# Editing a nanobody against a Roseobacter phosphopantetheine-binding protein

The starting design was a 120-residue nanobody (VHH) that sat against a largely helical face of a phosphopantetheine-binding protein from Roseobacter.

Target sequence: MNHAHPAERSSDHLVDTAVARVCASVGLAPVKSNDTSLADHGLPSLQMAHLVLTLEELIGAEFTEDELALAHWRSPARIKAMLAQRMPPAALSDPHEENDPKGF

Starting design: EVQLVESGGGLVQPGGSLRLSCTTSTSISSSKLMGWYRQAPGKQRELVASILRGGRKMYADSMKGRFTISRDNARNTVFLEMNNLTTEDTAVYYCNAQLRSSPEGKNHYWGQGTQVTVSS

Co-folded model of the target and the binder:
Amino acid sequence: MNHAHPAERSSDHLVDTAVARVCASVGLAPVKSNDTSLADHGLPSLQMAHLVLTLEELIGAEFTEDELALAHWRSPARIKAMLAQRMPPAALSDPHEENDPKGF
Amino acid sequence: EVQLVESGGGLVQPGGSLRLSCTTSTSISSSKLMGWYRQAPGKQRELVASILRGGRKMYADSMKGRFTISRDNARNTVFLEMNNLTTEDTAVYYCNAQLRSSPEGKNHYWGQGTQVTVSS
Repeated sequence: MNHAHPAERSSDHLVDTAVARVCASVGLAPVKSNDTSLADHGLPSLQMAHLVLTLEELIGAEFTEDELALAHWRSPARIKAMLAQRMPPAALSDPHEENDPKGF
Repeated sequence: EVQLVESGGGLVQPGGSLRLSCTTSTSISSSKLMGWYRQAPGKQRELVASILRGGRKMYADSMKGRFTISRDNARNTVFLEMNNLTTEDTAVYYCNAQLRSSPEGKNHYWGQGTQVTVSS
């Protein structure tokens, strides 16, 4: 149940959704804390590009090459902080469903 | 079925260069991701470089400046140019692709791998 809090950004739940989706795809438990290192949680480096692509689909925009530096992707908190610098608070937070309607 | 075939591996001296190629059986112009990964014996497979939709490139920190990923859509080929190689770069290098459509759970494809050995 989402609440409208001044400290929460609409984009924060998109990060949580992307991280959860990628973790589930490799059989990992959900991340519990924004400060959790994704590598320490068990998400291998081979999944980082998949995480980037998943989040791009959810936000409807592409990251720049500077934003693709792996330091930004070490934890949900780091990803959320990076997004805050490019998206204003209360930006549209309509997560798309997975891009699977073409099923052919 | 989509097939990825790597080539260009081999034996090279430290400080040397190699160019790896990965040819796909389908168009790569609409792919979400084409990438190179590597695995040394006894180690986990790790990212080397990826080229994402829109042409944006992602490199592991230790590869930046030495390795260049590129693609030739007309030939359905992704390249990895590797310069200033060291013995730490010795590994099997794998090509990987993620396609835009993945309704049945098979949206990642791997090549067979090509061996790169850096030895004096």

Numbering is sequential along each chain and follows no antibody scheme. All structures and binding outcomes were computed from models of the complex, and none was measured.

Binder L33, Y37, L52 and M58 covered a hydrophobic patch that included target L46, A49, V52 and L53. Beside it, binder K32 formed a salt bridge with target E57, while binder R53 and R56 each paired with target E56 and E62. Each round edited the incumbent, the best design up to that point.

## Round 1

G54->L replaced a CDR2 glycine that grazed target E62, while P103->G and E104->A changed CDR3 residues with no stable target contact. The result was a large predicted loss, and the variant could not be placed reliably. Leucine may have strained a turn that needed glycine, but the edits were not tested separately.

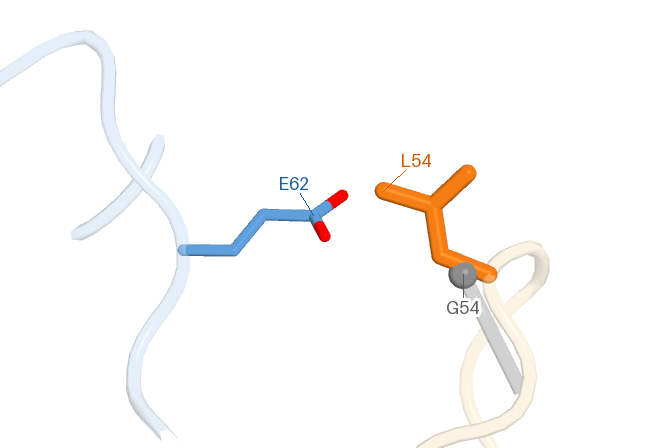
G54->L near target E62, overlaid on the incumbent's pose, with the old side chain gray, the new one orange and target residues blue. Dashes in these pictures mark polar contacts in a single prediction; the discussion ignores those that don't recur across predictions.

## Round 2

K32->R changed the CDR1 partner of target E57, and P103->L changed a residue with no lasting contact. R56->K replaced the CDR2 arginine that bridged target E56 and E62, lay against E65 and hydrogen-bonded to the F63 backbone. The variant underperformed badly in silico, with no dependable binding mode. Charge was conserved, so side-chain shape or hydrogen bonding may have mattered.

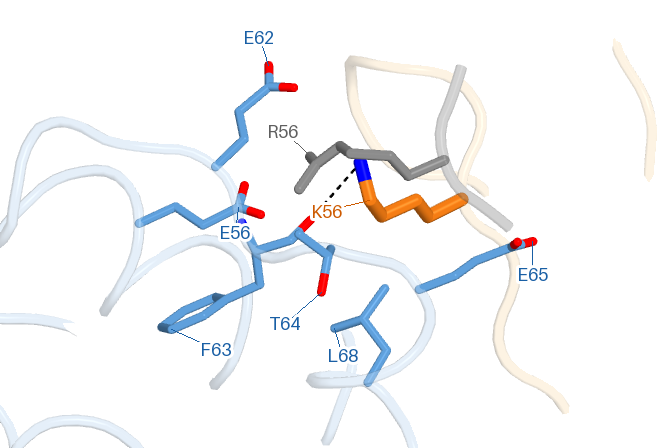
R56->K beside target E56, E62, F63 and E65.

## Round 3

R56->N put a short, neutral amide in place of the arginine between target E56 and E62, and P103->Y enlarged an uninvolved CDR3 position. The pair was predicted to destabilize the complex severely. No reliable structure emerged, plausibly because asparagine lacked the reach and charge to hold both glutamates.

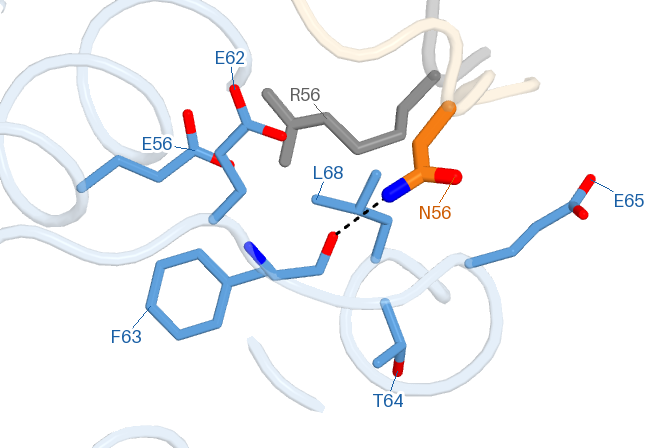
R56->N beside target E56, E62, F63 and E65.

## Round 4

K57->V changed a CDR2 residue whose backbone hydrogen-bonded to target E65, and S102->R changed a CDR3 serine with no regular partner. A predicted loss followed, leaving the starting design as the incumbent. The variant's placement was uncertain. Branched valine may have disturbed the backbone or removed useful charge near the glutamate.

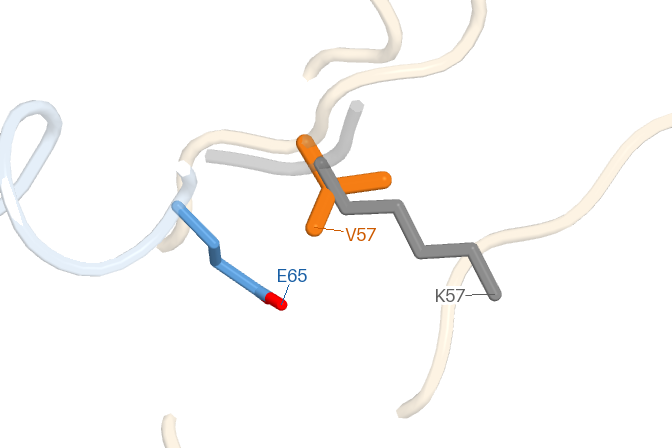
K57->V next to target E65.

## Round 5

K32->R altered the salt bridge to target E57, L52->F enlarged a CDR2 residue resting on target V52 and L53, and H108->R replaced a CDR3 residue that brushed target H50. Together they gave a predicted gain, and all three entered the incumbent.

Binder R32 kept the bridge and added packing on target L53. Binder F52 lay against target A49, V52 and L68, and binder R108 hydrogen-bonded to target H50. Fuller coverage of the hydrophobic patch probably outweighed losses that included the bridge from binder R53 to target E56, though no single edit could be credited.

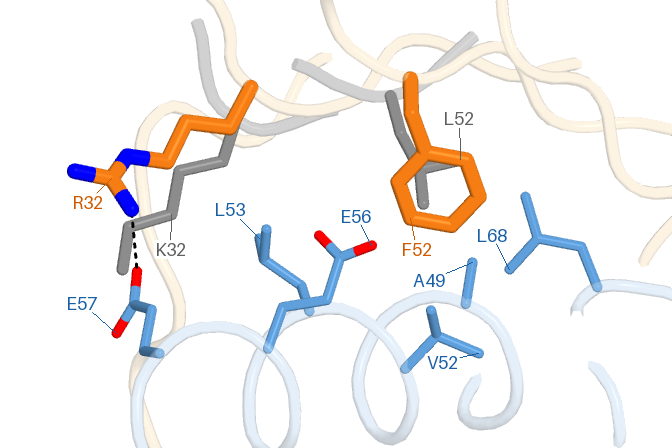
L52->F and K32->R among target A49, V52, L53, E57 and L68.

## Round 6

R56->Y substituted an aromatic ring for the arginine engaging target E56, E62 and F63. S101->D added an acid at a CDR3 site without steady contacts. The variant fell far below the incumbent in silico and had no trustworthy pose. Both edits made the binder more negative, which probably suited this acidic surface poorly.

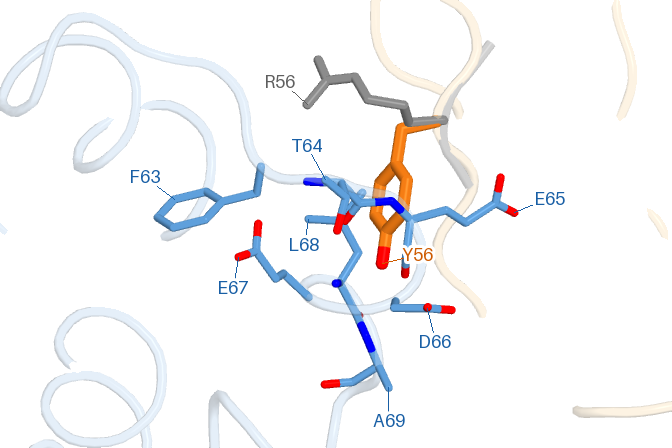
R56->Y overlaid on the incumbent's pose, near target F63, E65 and L68.

## Round 7

R56->A cut back the side chain bridging target E56 and E62, and R100->S removed a CDR3 arginine at the edge of target E57. The edits were predicted to destabilize the complex and were dropped.

Binder A56 only skimmed target F63, E65 and L68, and binder S100 only skimmed target L53. The missing salt bridges and backbone hydrogen bond at position 56 offered the likeliest explanation, although binder F52 and R108 also lost some packing.

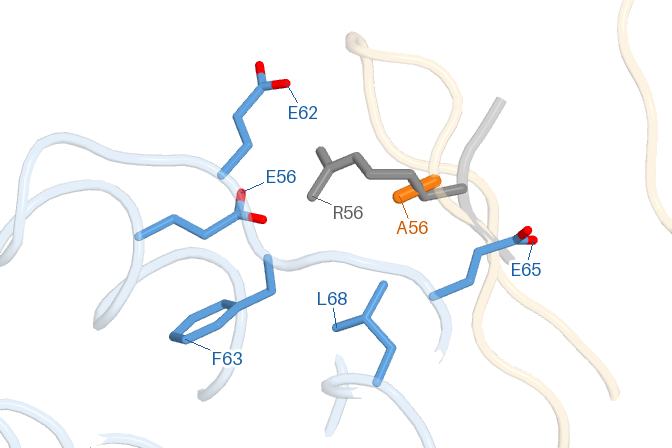
R56->A with target E56, E62, F63, E65 and L68.

## Round 8

K57->R changed a CDR2 lysine that now leaned on target E65, and K106->Y changed a CDR3 lysine with no persistent contact. This design outperformed the incumbent in silico and replaced it.

Binder R57 kept the packing and added a salt bridge to target E65, while binder Y106 found no steady partner. Arginine's guanidinium group pairs well with a carboxylate, so the bridge was a plausible cause, but an indirect effect of the tyrosine remained possible.

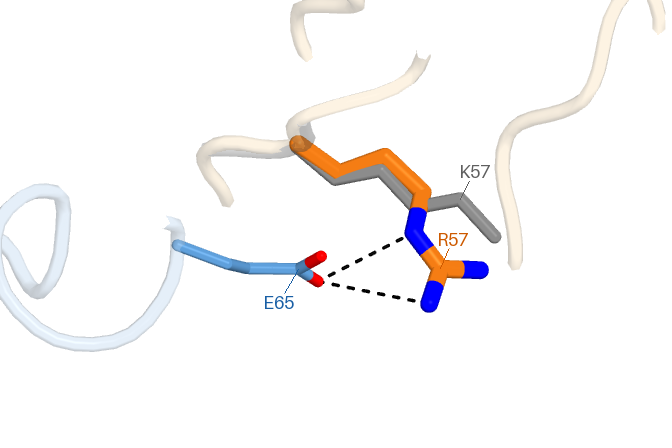
K57->R next to target E65.

## Round 9

R56->F and R57->H replaced adjacent CDR2 arginines, the first paired with target E56 and E62 and the second with target E65. The predicted loss was large, and the models gave no convincing complex. Phenylalanine is uncharged and histidine mostly so, which probably left the glutamate cluster short of partners.

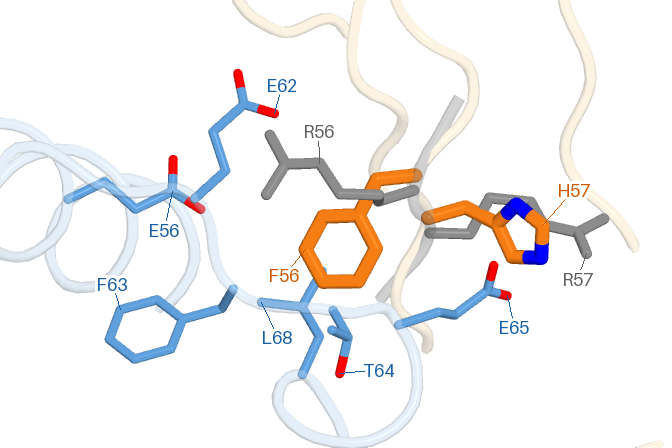
R56->F and R57->H overlaid on the incumbent's pose, near target E56, E62 and E65.

## Round 10

F52->L shrank the residue covering target A49, V52, L53 and L68. R56->E reversed the charge facing target E56 and E62, and Q98->L changed a CDR3 residue lightly touching target H50 and L53. The combination was predicted to destabilize the complex strongly, leaving its geometry unresolved. Repulsion between glutamates was a likely contributor, perhaps compounded by reduced packing.

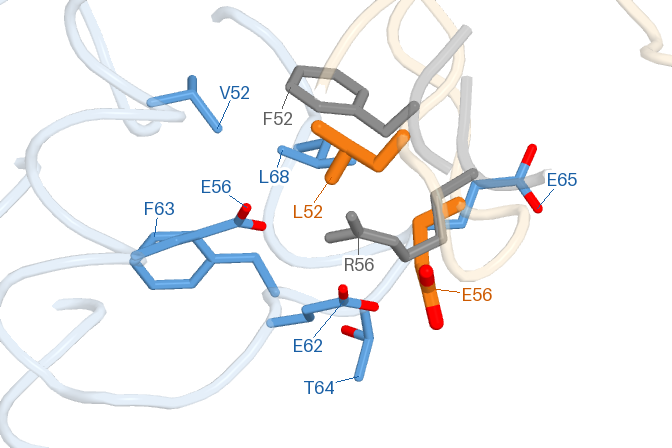
R56->E and F52->L with target V52, E56, E62 and L68.

## Round 11

L33->W enlarged a CDR1 residue on target A49 and L53, and F52->V shortened its neighbor on that patch. M58->L introduced branching into a CDR2 residue touching target A49, V52, L68, L70 and W73. The design underperformed by a wide margin in silico and could not be positioned with confidence. All three sites stayed hydrophobic, suggesting that this patch also demanded a matching shape.

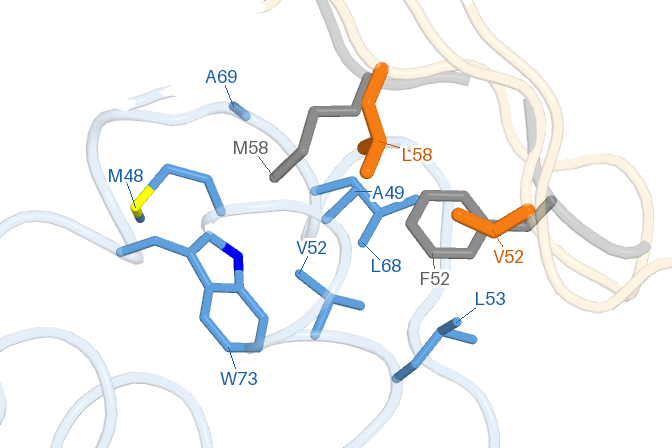
M58->L and F52->V overlaid on the incumbent's pose, near target A49, V52, L53, L68 and W73.

## Round 12

L33->R put a charge where leucine met target A49 and L53, and R56->K again offered lysine to target E56 and E62. A large predicted loss resulted, with no well-defined interface. Burying a charge could have been costly, and lysine may have been unable to reproduce arginine's spread of hydrogen bonds.

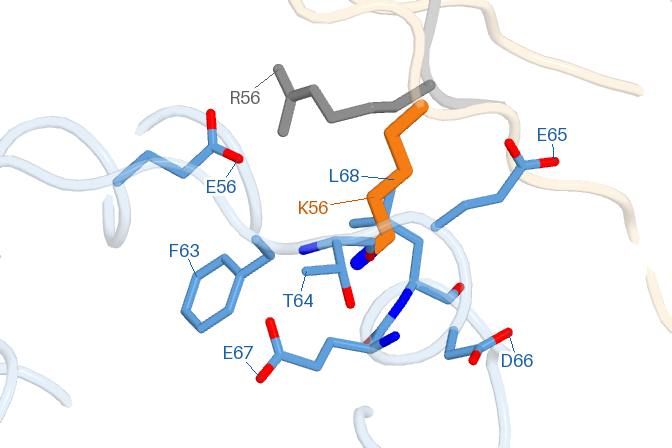
R56->K overlaid on the incumbent's pose, near target E56, F63 and E65.

## Round 13

In CDR3, E104->L replaced an acid with no consistent contact, and R108->D reversed the charge of a residue hydrogen-bonded to target Q47 and H50. The edits were predicted to stabilize the complex, and both were carried forward.

Binder D108 still hydrogen-bonded to target H50 and also lay against L46, while binder L104 had no stable contact. Histidine can donate or accept hydrogen bonds, which may explain why both arginine and aspartate suited it. Removing binder E104 may also have eased repulsion from the acidic target face.

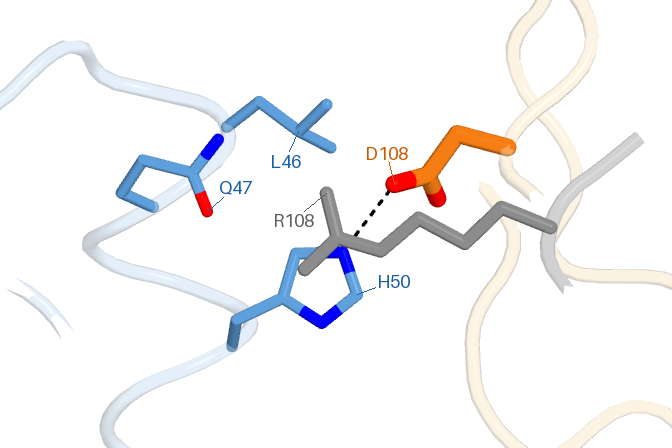
R108->D with target L46, Q47 and H50.

## Round 14

R57->Y replaced the salt-bridge partner of target E65. In CDR3, N96->D charged a residue just touching target L46, and D108->S shortened the one contacting target L46 and H50. The outcome was a heavy predicted loss.

Binder Y57 still rested on target E65 but lost both the bridge and the backbone hydrogen bond. Binder D96 and S108 held no steady contacts. Weakening two separate polar anchors probably accounted for the drop.

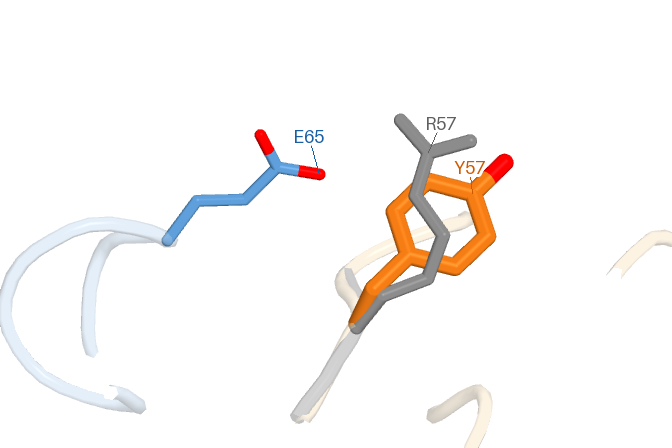
R57->Y next to target E65.

## Round 15

Q98->I changed a CDR3 glutamine lying against target H50, and P103->Y replaced a proline that still lacked a regular partner. The variant outperformed the incumbent in silico and took its place.

Binder I98 spanned target L46, H50 and L53, a largely nonpolar surface suited to isoleucine. Binder Y103 settled against target E57, whose salt bridge passed from binder R32 to R100. Better seating of CDR3 was the likely benefit. The same P103->Y edit had appeared in round 3, pointing toward R56->N as the trouble there, although the backgrounds differed.

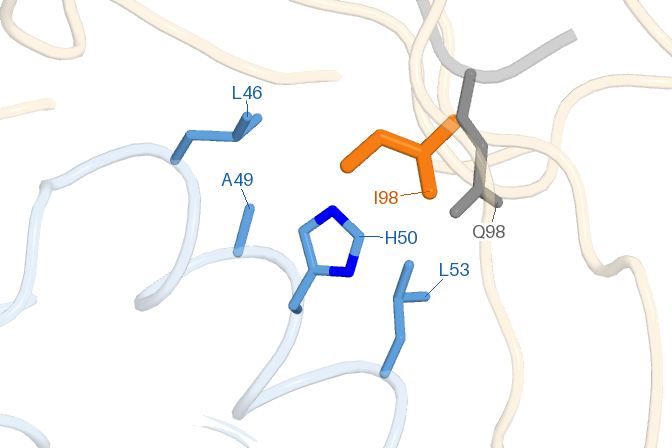
Q98->I among target L46, A49, H50 and L53.

## Round 16

L33->F enlarged the residue on target A49 and L53, N96->M changed one at the fringe of target L46, and R100->G removed the side chain bridging target E57. This set produced a predicted loss.

Binder F33 retained only target A49, and binder M96 and G100 had no lasting contacts. Binder R32 recovered its bridge to target E57, but this apparently did not make up for the lost packing, including that of binder M58 and Y103.

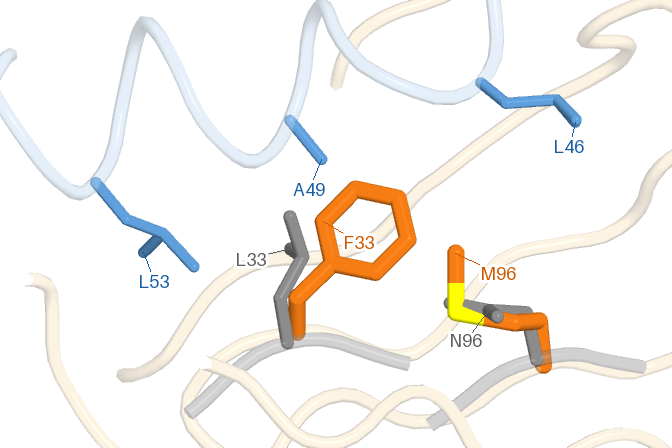
L33->F and N96->M with target L46, A49 and L53.

## Round 17

Y59->W enlarged a CDR2 residue that grazed target L70, and Y103->N replaced the ring resting on target E57. The variant underperformed in silico and was set aside.

Binder W59 remained peripheral, while binder N103 lost contact with the target. Binder R100 and L104 also gave up interactions with target E57, and L104 its packing on target R21, suggesting that the tyrosine had helped hold the surrounding loop in place.

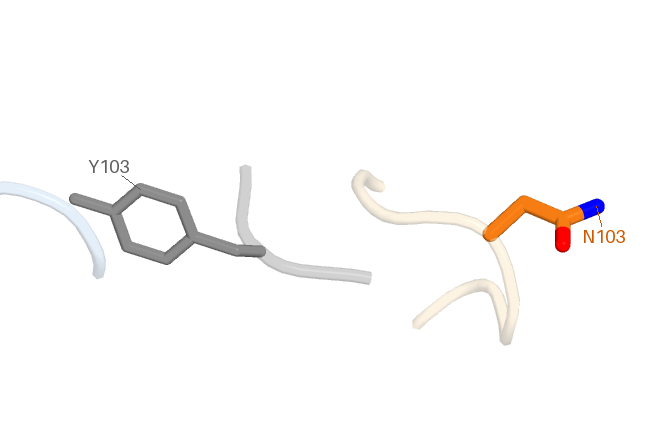
Y103->N with the old binder overlaid on the new pose and no target residue close enough to draw.

## The final design and what the target favors

The best design came from round 15 and far outperformed the start in silico. Its net edits were K32->R, L52->F, K57->R, Q98->I, P103->Y, E104->L, K106->Y and H108->D.

Final design: EVQLVESGGGLVQPGGSLRLSCTTSTSISSSRLMGWYRQAPGKQRELVASIFRGGRRMYADSMKGRFTISRDNARNTVFLEMNNLTTEDTAVYYCNAILRSSYLGYNDYWGQGTQVTVSS

Its interface was predicted with confidence, and two residues that had arrived without contacts were now engaged. Binder L104 lay against target R21, E57 and L58, while binder Y106 hydrogen-bonded to target E57 and the L53 backbone.

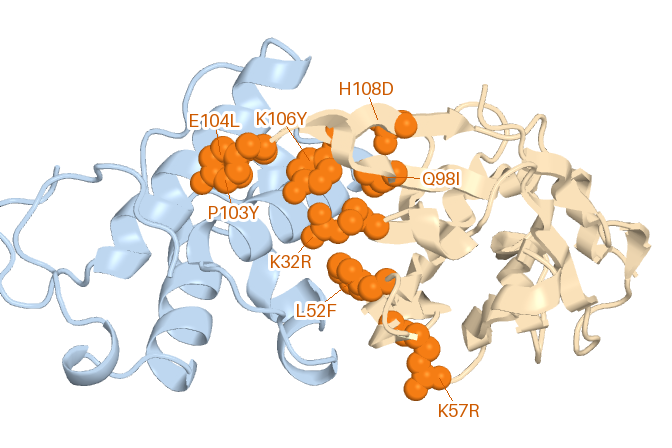
The final complex, with the target pale blue, the binder pale orange and side chains that differ from the start as orange spheres.

The predictions favored arginines facing the target's glutamates: binder R56 for E56 and E62, binder R57 for E65, and binder R100 for E57. Every variant that replaced R56 fared worse, even with lysine, though each also carried other edits.

Over the target's hydrophobic patch, from L46 to L53 together with L68 and L70, the models preferred closely fitted nonpolar or aromatic side chains: binder L33, F52, M58 and I98, supported by framework Y37 and W110. They also favored a hydrogen-bonding partner for target H50 at binder position 108, and tyrosine at 103 against target E57.

The edits to avoid, judging from the combinations predicted to weaken binding, were those that removed the bridging arginines, put bulk or charge at binder position 33, shrank F52 or cut position 108 back to serine.